The starting design, a helical minibinder of 74 residues, lay across the strands and loops of its target, a PilZ domain-containing protein from Bacillaceae. All structures here were computed rather than measured, so every effect on binding is a prediction.

Target: MGDEKNRLMWLGLYRTRHFVVGGMTILQVNGREVATGSTKVYMEELNMEKLRFISRVQIPEDSKVLLGLSFMVADQLLQFKANILGVQANVKKRRYTYLVEFIIENDSDRQSLLTFVNKIQLANKQKKLRSVTQIAVEVE

Starting binder: NELLELASKATKKEAKEIYKKLEKLYEKEKKKKGDNVDKVMYIRAFFILQGKYEKEGYEKDEKEFFKELEEERQ

Predicted complex (target, then binder):
Amino acid sequence: MGDEKNRLMWLGLYRTRHFVVGGMTILQVNGREVATGSTKVYMEELNMEKLRFISRVQIPEDSKVLLGLSFMVADQLLQFKANILGVQANVKKRRYTYLVEFIIENDSDRQSLLTFVNKIQLANKQKKLRSVTQIAVEVE
Amino acid sequence: NELLELASKATKKEAKEIYKKLEKLYEKEKKKKGDNVDKVMYIRAFFILQGKYEKEGYEKDEKEFFKELEEERQ
């Protein structure tokens, strides 16, 4: 079952400070190559294996799709293929949150992802230290 | 293909309304045809229509969407 594993994987994901804007295209549907163009996506959380992002486009759940994803962060292009593991839909807001697993085909792409994930982890530690000093003032 | 041609010819002004109509049509056809519905065609149409929003003068709407996401995060 996917729910318990997805919950545990969320505990291992690192949240970006702000949503990171990128692009998504569909590369295959049910094993067939397709051309769809690109739409914006908003990266929320990731680690070396999985990414959670928000899209305004519904991908039919009964389709097996291969995603192409790209993000430009601090002059580094991050790009990879991905499989969809799950989706949480808010149809009223036309907001679809996808959980995907990366398909990384070469060491260069893996290294770029590692560098980015390490930066997020460092930024989160620094924000935590700063938030402890500020929590009495701002939160909740 | 008729749906792809409709999506490609849609103006920016029409794209949101057509997107909603295609979502309803997809769900209706899925109930009628099940797995025989042409999912590739619908996916391509959705991407074409959403792309018109993102690139052609609707940056204000996408900026507001992004702002809502950031506000809900905290």

Helix 3 of the binder set I43 against target P60, F47 on a patch around target I26, T36 and V57, and E54 against target T39 and K40. Helix 4 spread F65, F66 and L69 over target F19, Y42 and I54, while E72 paired with target K93 and R95. Helix 2 made lighter contact, through Y19 and Y26.

With I43M, the predicted association with the target seemed to hold. Isoleucine had rested on target P60, and the longer methionine also reached I26 and I59. Contacts slipped elsewhere, including binder V40 with target V34, which may have offset the gain. The starting design remained the running best.

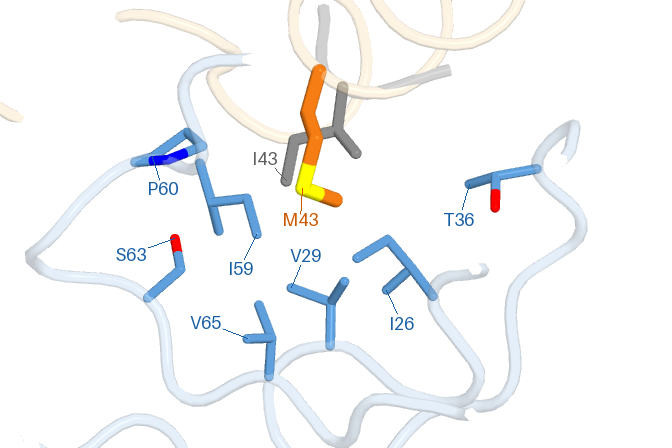
I43M near target I26, I59 and P60, with the old side chain gray, the new one orange and target residues blue. Throughout, dashed lines are the polar contacts of just the one model drawn; the text follows the consensus of the predictions, so the two can differ.

Introducing E23N, Y26F, E70L and R73H left the modelled affinity about the same, and the set was not kept. Position 23 stayed peripheral. F26 and L70 gave up hydrogen bonds but still lay against target P60 and F19, respectively. H73 kept hydrogen bonds to target T16 and removed a positive charge beside target R15, so losses and gains may have cancelled.

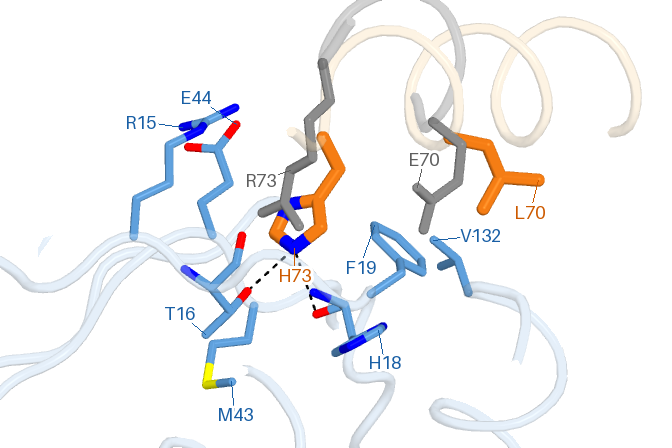
R73H and E70L beside target R15, T16, H18 and F19.

The variant with F66L and E70Y was predicted to bind far better, and became the running best. L66 stayed on target F19 and Y42 but let go of V21, while Y70 lay on target F19 without the glutamate's hydrogen bonds. Nearby, binder E62 switched its salt bridge from target R56 to K40, which binder Y58 now touched too. Helix 4 may have settled more favorably, though neither substitution can take the credit alone.

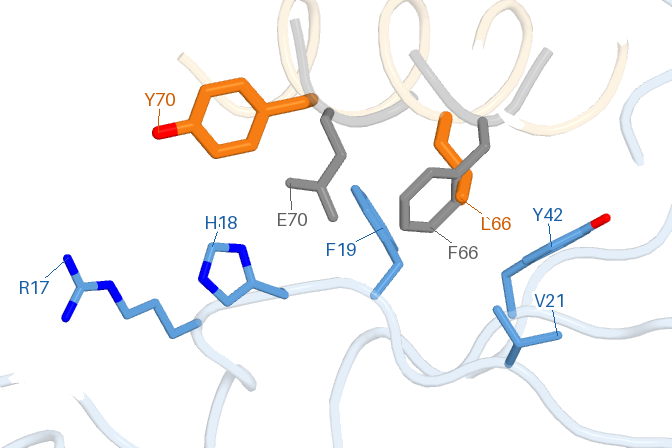
E70Y and F66L with target H18, F19, V21 and Y42.

After E23M and F47Y, the binder showed a large loss in computed affinity, and both were dropped. E23 had only grazed the target, and M23 found no stable partner. Y47 kept most of the phenylalanine's packing and added hydrogen bonds to target T39 and the M24 backbone. Burying a hydroxyl can cost more than such bonds repay, but the two substitutions were not separated.

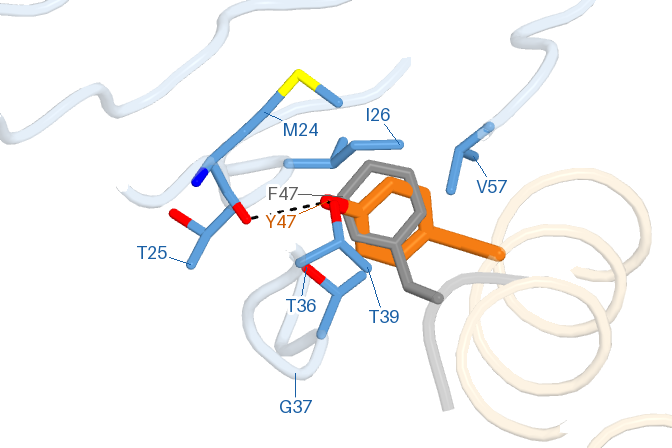
F47Y among target M24, I26, T36, T39 and V57.

With Y26F and E72P, the modelled association deteriorated sharply, leaving the running best unchanged. F26 touched target P60 as the tyrosine had, but P72 lost the salt bridges to target K93 and R95, and proline tends to disrupt a helix. Since Y26F had already appeared in a neutral variant, E72P was the likelier cause.

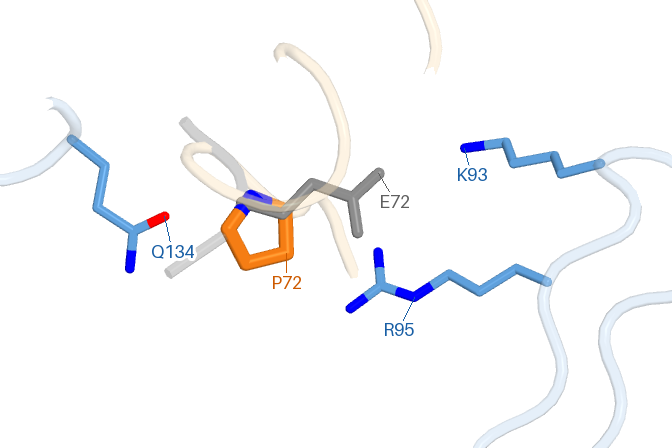
E72P near target K93 and R95.

Introducing F47V raised the predicted affinity, and it was carried forward. The ring had stretched across target M24, T25, I26, T36, T39 and V57, whereas valine touched only T36, S38 and T39. Its neighbors gained, with binder I43 reaching target I26 and binder R44 reaching target T36. My reading is that the smaller side chain let helix 3 sit more snugly.

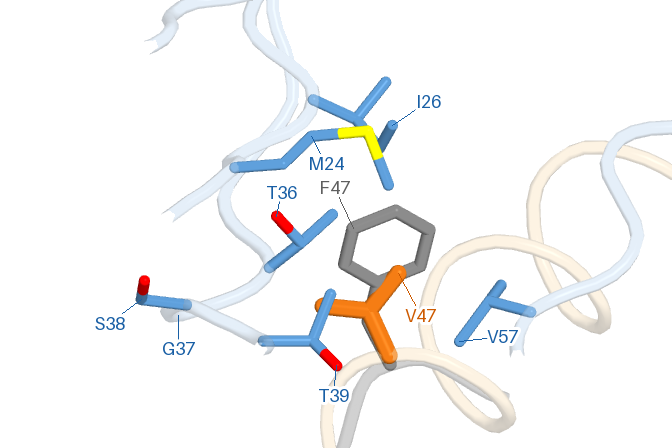
F47V with target I26, T36, S38, T39 and V57.

Set against this new running best, the Y19P variant was predicted to bind far worse and was discarded. Tyrosine had leaned on target R94, which proline scarcely reached, and binder Y58 lost its hydrogen bonds to target Y42 and R56. Proline lacks the amide hydrogen a helix needs, so a distorted helix 2 may have unsettled the wider interface.

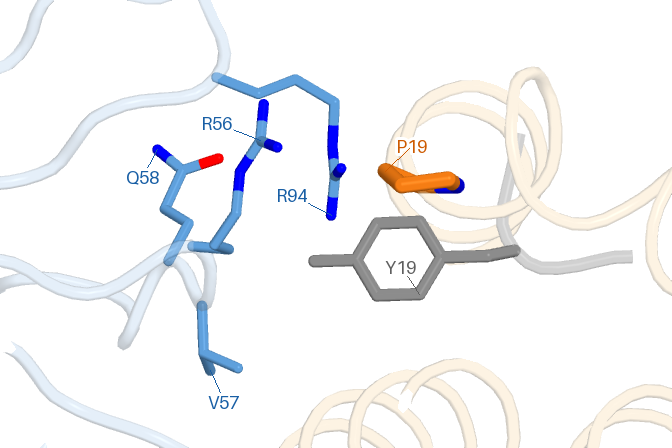
Y19P near target Q58 and R94.

After E23D and E62N, expected affinity fell far below that of the running best, which stood. E23 had by now formed a salt bridge with target R94, and E62 had both paired with target K40 and hydrogen-bonded to target Y42. The shorter replacements kept none of this. Aspartate retained the charge, so reach probably mattered at 23, while position 62 lost reach and charge together.

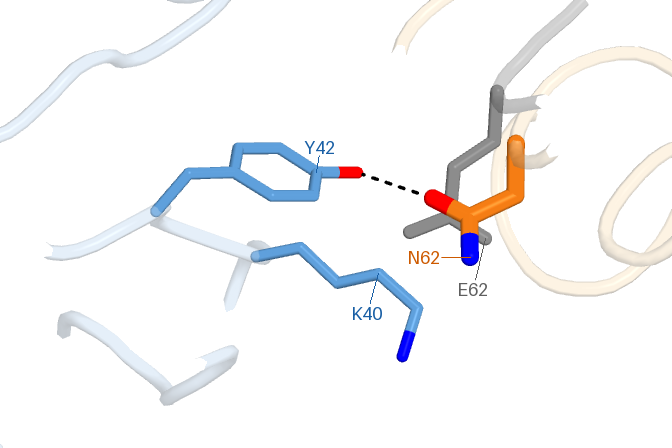
E62N beside target K40 and Y42.

With R44I, Q50Y, K55A and Y70E, the computed association weakened greatly, and none was kept. I44 lost the hydrogen bond to the backbone of target A35, and Y50 the one to target R94, though both held their packing. Position 55 had no lasting contact either way, and E70 regained a bond to the backbone of target F19. The lost polar contacts were plausible causes, but the blame could not be divided.

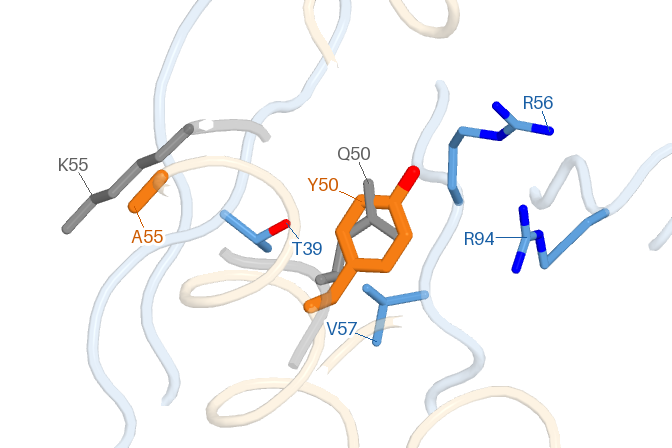
Q50Y and K55A with target T39, R56, V57 and R94.

Introducing Y26T, I43L, V47E and E62N lowered the predicted affinity steeply, and the variant was set aside. It could not be placed reliably on the target, so its contacts are unknown. Previously, Y26 and I43 had both touched target P60, V47 had sat against target T36 and T39, and E62 had paired with target K40. Putting a charge in the valine's place while removing that pair may have been too much.

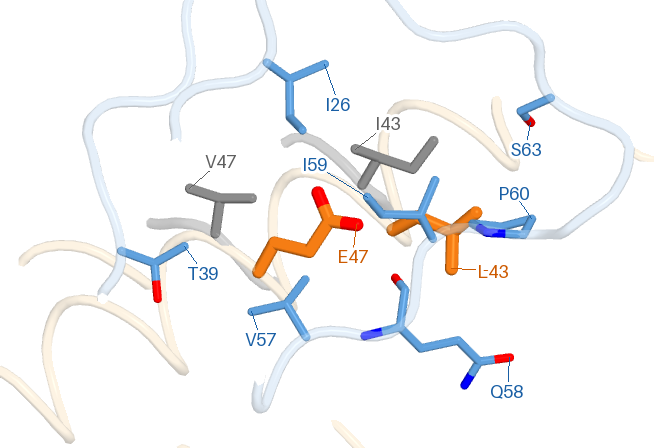
V47E and I43L near target I26, T39, V57 and P60, with the variant laid onto the earlier design's pose.

The E54H variant was judged far worse in modelled binding and was not retained. It too had no trustworthy placement. The glutamate, in helix 3, had hydrogen-bonded to target T39 and the backbone of K40. A carboxylate suits such donors, and a bulkier, mostly neutral histidine presumably could not reproduce that anchor.

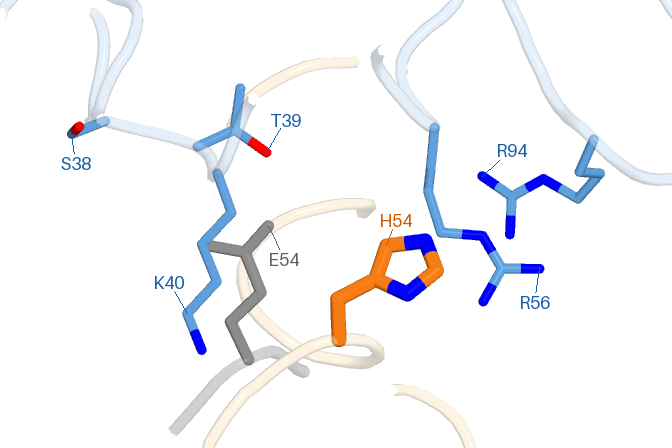
E54H beside target S38, T39 and K40.

After R73W, the binder showed a large predicted loss in affinity, so arginine stayed. Despite lying near the positive target R15, it had hydrogen-bonded to the backbone at target T16, R17 and E44. Tryptophan packed more widely, adding target H18 and E44, but kept only the T16 bond. Arginine's ability to donate to several carbonyls seems to have mattered more than added surface.

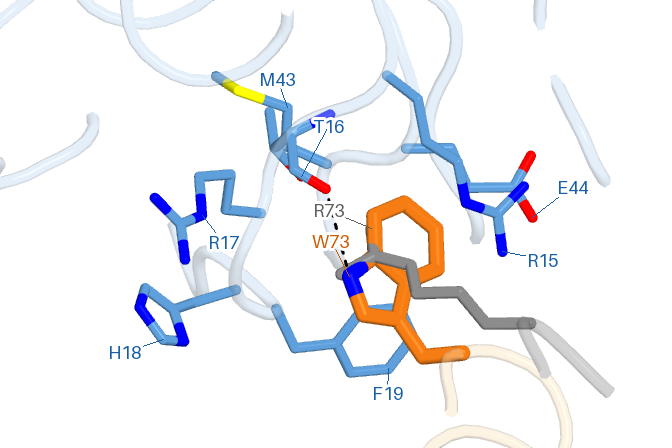
R73W among target R15, T16, R17, F19 and E44, with the old binder laid onto the new pose.

With Y19I, I43M, R44Q and Y70E, the predicted association improved, and all four entered the running best. M43 exchanged target V29 for I59 while keeping I26 and P60. I19 only brushed target R94, Q44 kept just target T36, and E70, the original residue, stayed on target F19. These local changes hardly explain the gain. It may have come from helix 2, where E23, E27 and K30 made new contacts with target R94, V91 and Q58, respectively.

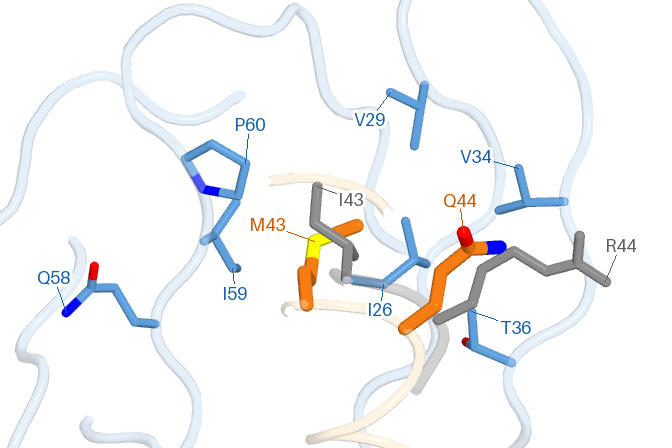
I43M and R44Q with target I26, V29, T36, I59 and P60.

Introducing E23K and Q50Y greatly lowered the computed affinity, and neither was adopted. Both altered contacts with target R94: K23 replaced a salt bridge with a like charge, and Y50 lost the glutamine's hydrogen bond, keeping only its contact with target V57. Binder E27 and K30 also lost their new partners. Either substitution could have been responsible.

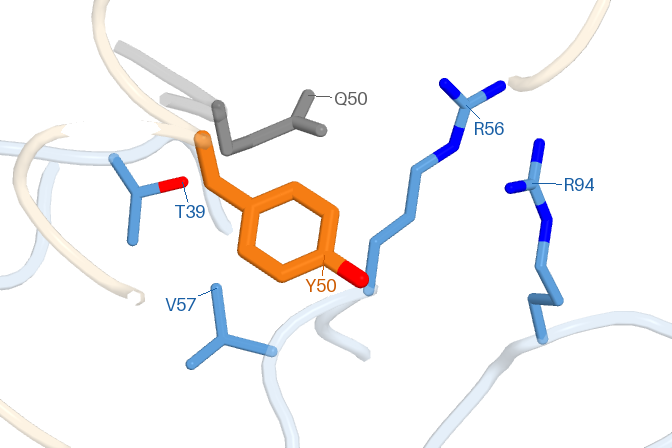
Q50Y near target R56, V57 and R94.

The F65N variant was predicted to bind far worse than the running best and was rejected. Phenylalanine had nestled among target Y42, I54, R56 and R95. Asparagine hydrogen-bonded to target Y42 and R56 but packed against Y42 alone. Arginine stems are nonpolar, so this site probably suited a ring better than a small amide.

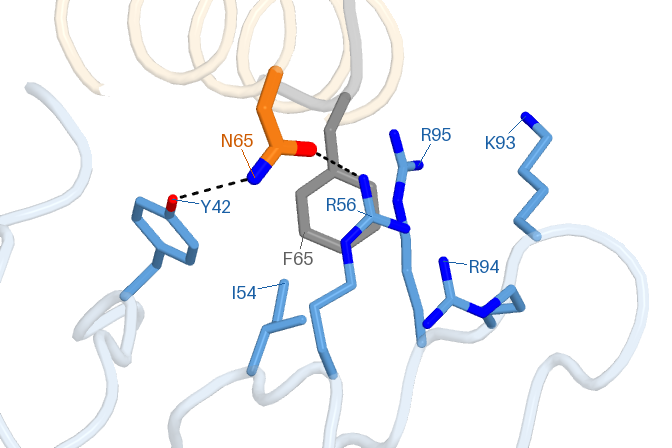
F65N among target Y42, I54, R56 and R95.

After V47Y, modelled affinity dropped far below that of the running best, and valine stayed. Tyrosine kept the valine's contacts with target T36, T39 and V57, added others, and hydrogen-bonded to target T39 and the M24 backbone. Yet binder E27 and K30 parted from target V91 and Q58, suggesting that bulk here compromised the fit elsewhere.

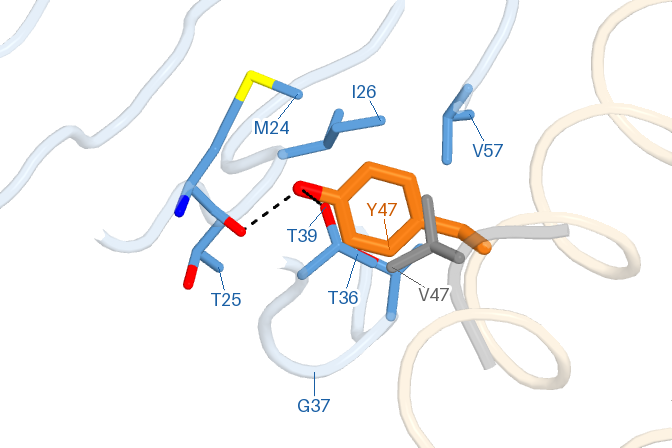
V47Y with target M24, I26, T36, T39 and V57.

The best design overall carried Y19I, I43M, R44Q, F47V and F66L, with position 70 back at glutamate. It was predicted to bind far better than the start, and its interface was modelled with confidence.

Final binder: NELLELASKATKKEAKEIIKKLEKLYEKEKKKKGDNVDKVMYMQAFVILQGKYEKEGYEKDEKEFLKELEEERQ

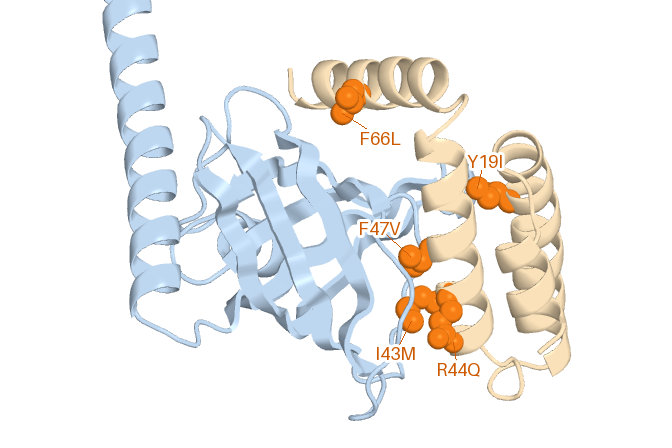
The final complex, with the target pale blue, the binder pale orange and side chains that differ from the start as orange spheres.

For this target, the predictions favor a compact nonpolar residue at binder position 47 and an aromatic ring at 65. Aliphatic side chains complete the packing, with 43 against target I26 and P60, and 66 and 69 over target Y42, F19 and I54. Around these, the favored polar anchors are E54 at target T39 and K40, and R73 at the backbone of target T16, R17 and E44. Combined substitutions also point, less directly, to glutamates at 23, 62 and 72 facing the target's lysines and arginines, and to glutamine at 50 for target R94. Position 70 appears more tolerant. The predictions argue against proline in the helices, tyrosine at 47, a small polar residue at 65, and shortening the acidic side chains or reversing their charge. They favor side chains that let the whole binder settle, even when a larger one would touch more of the target.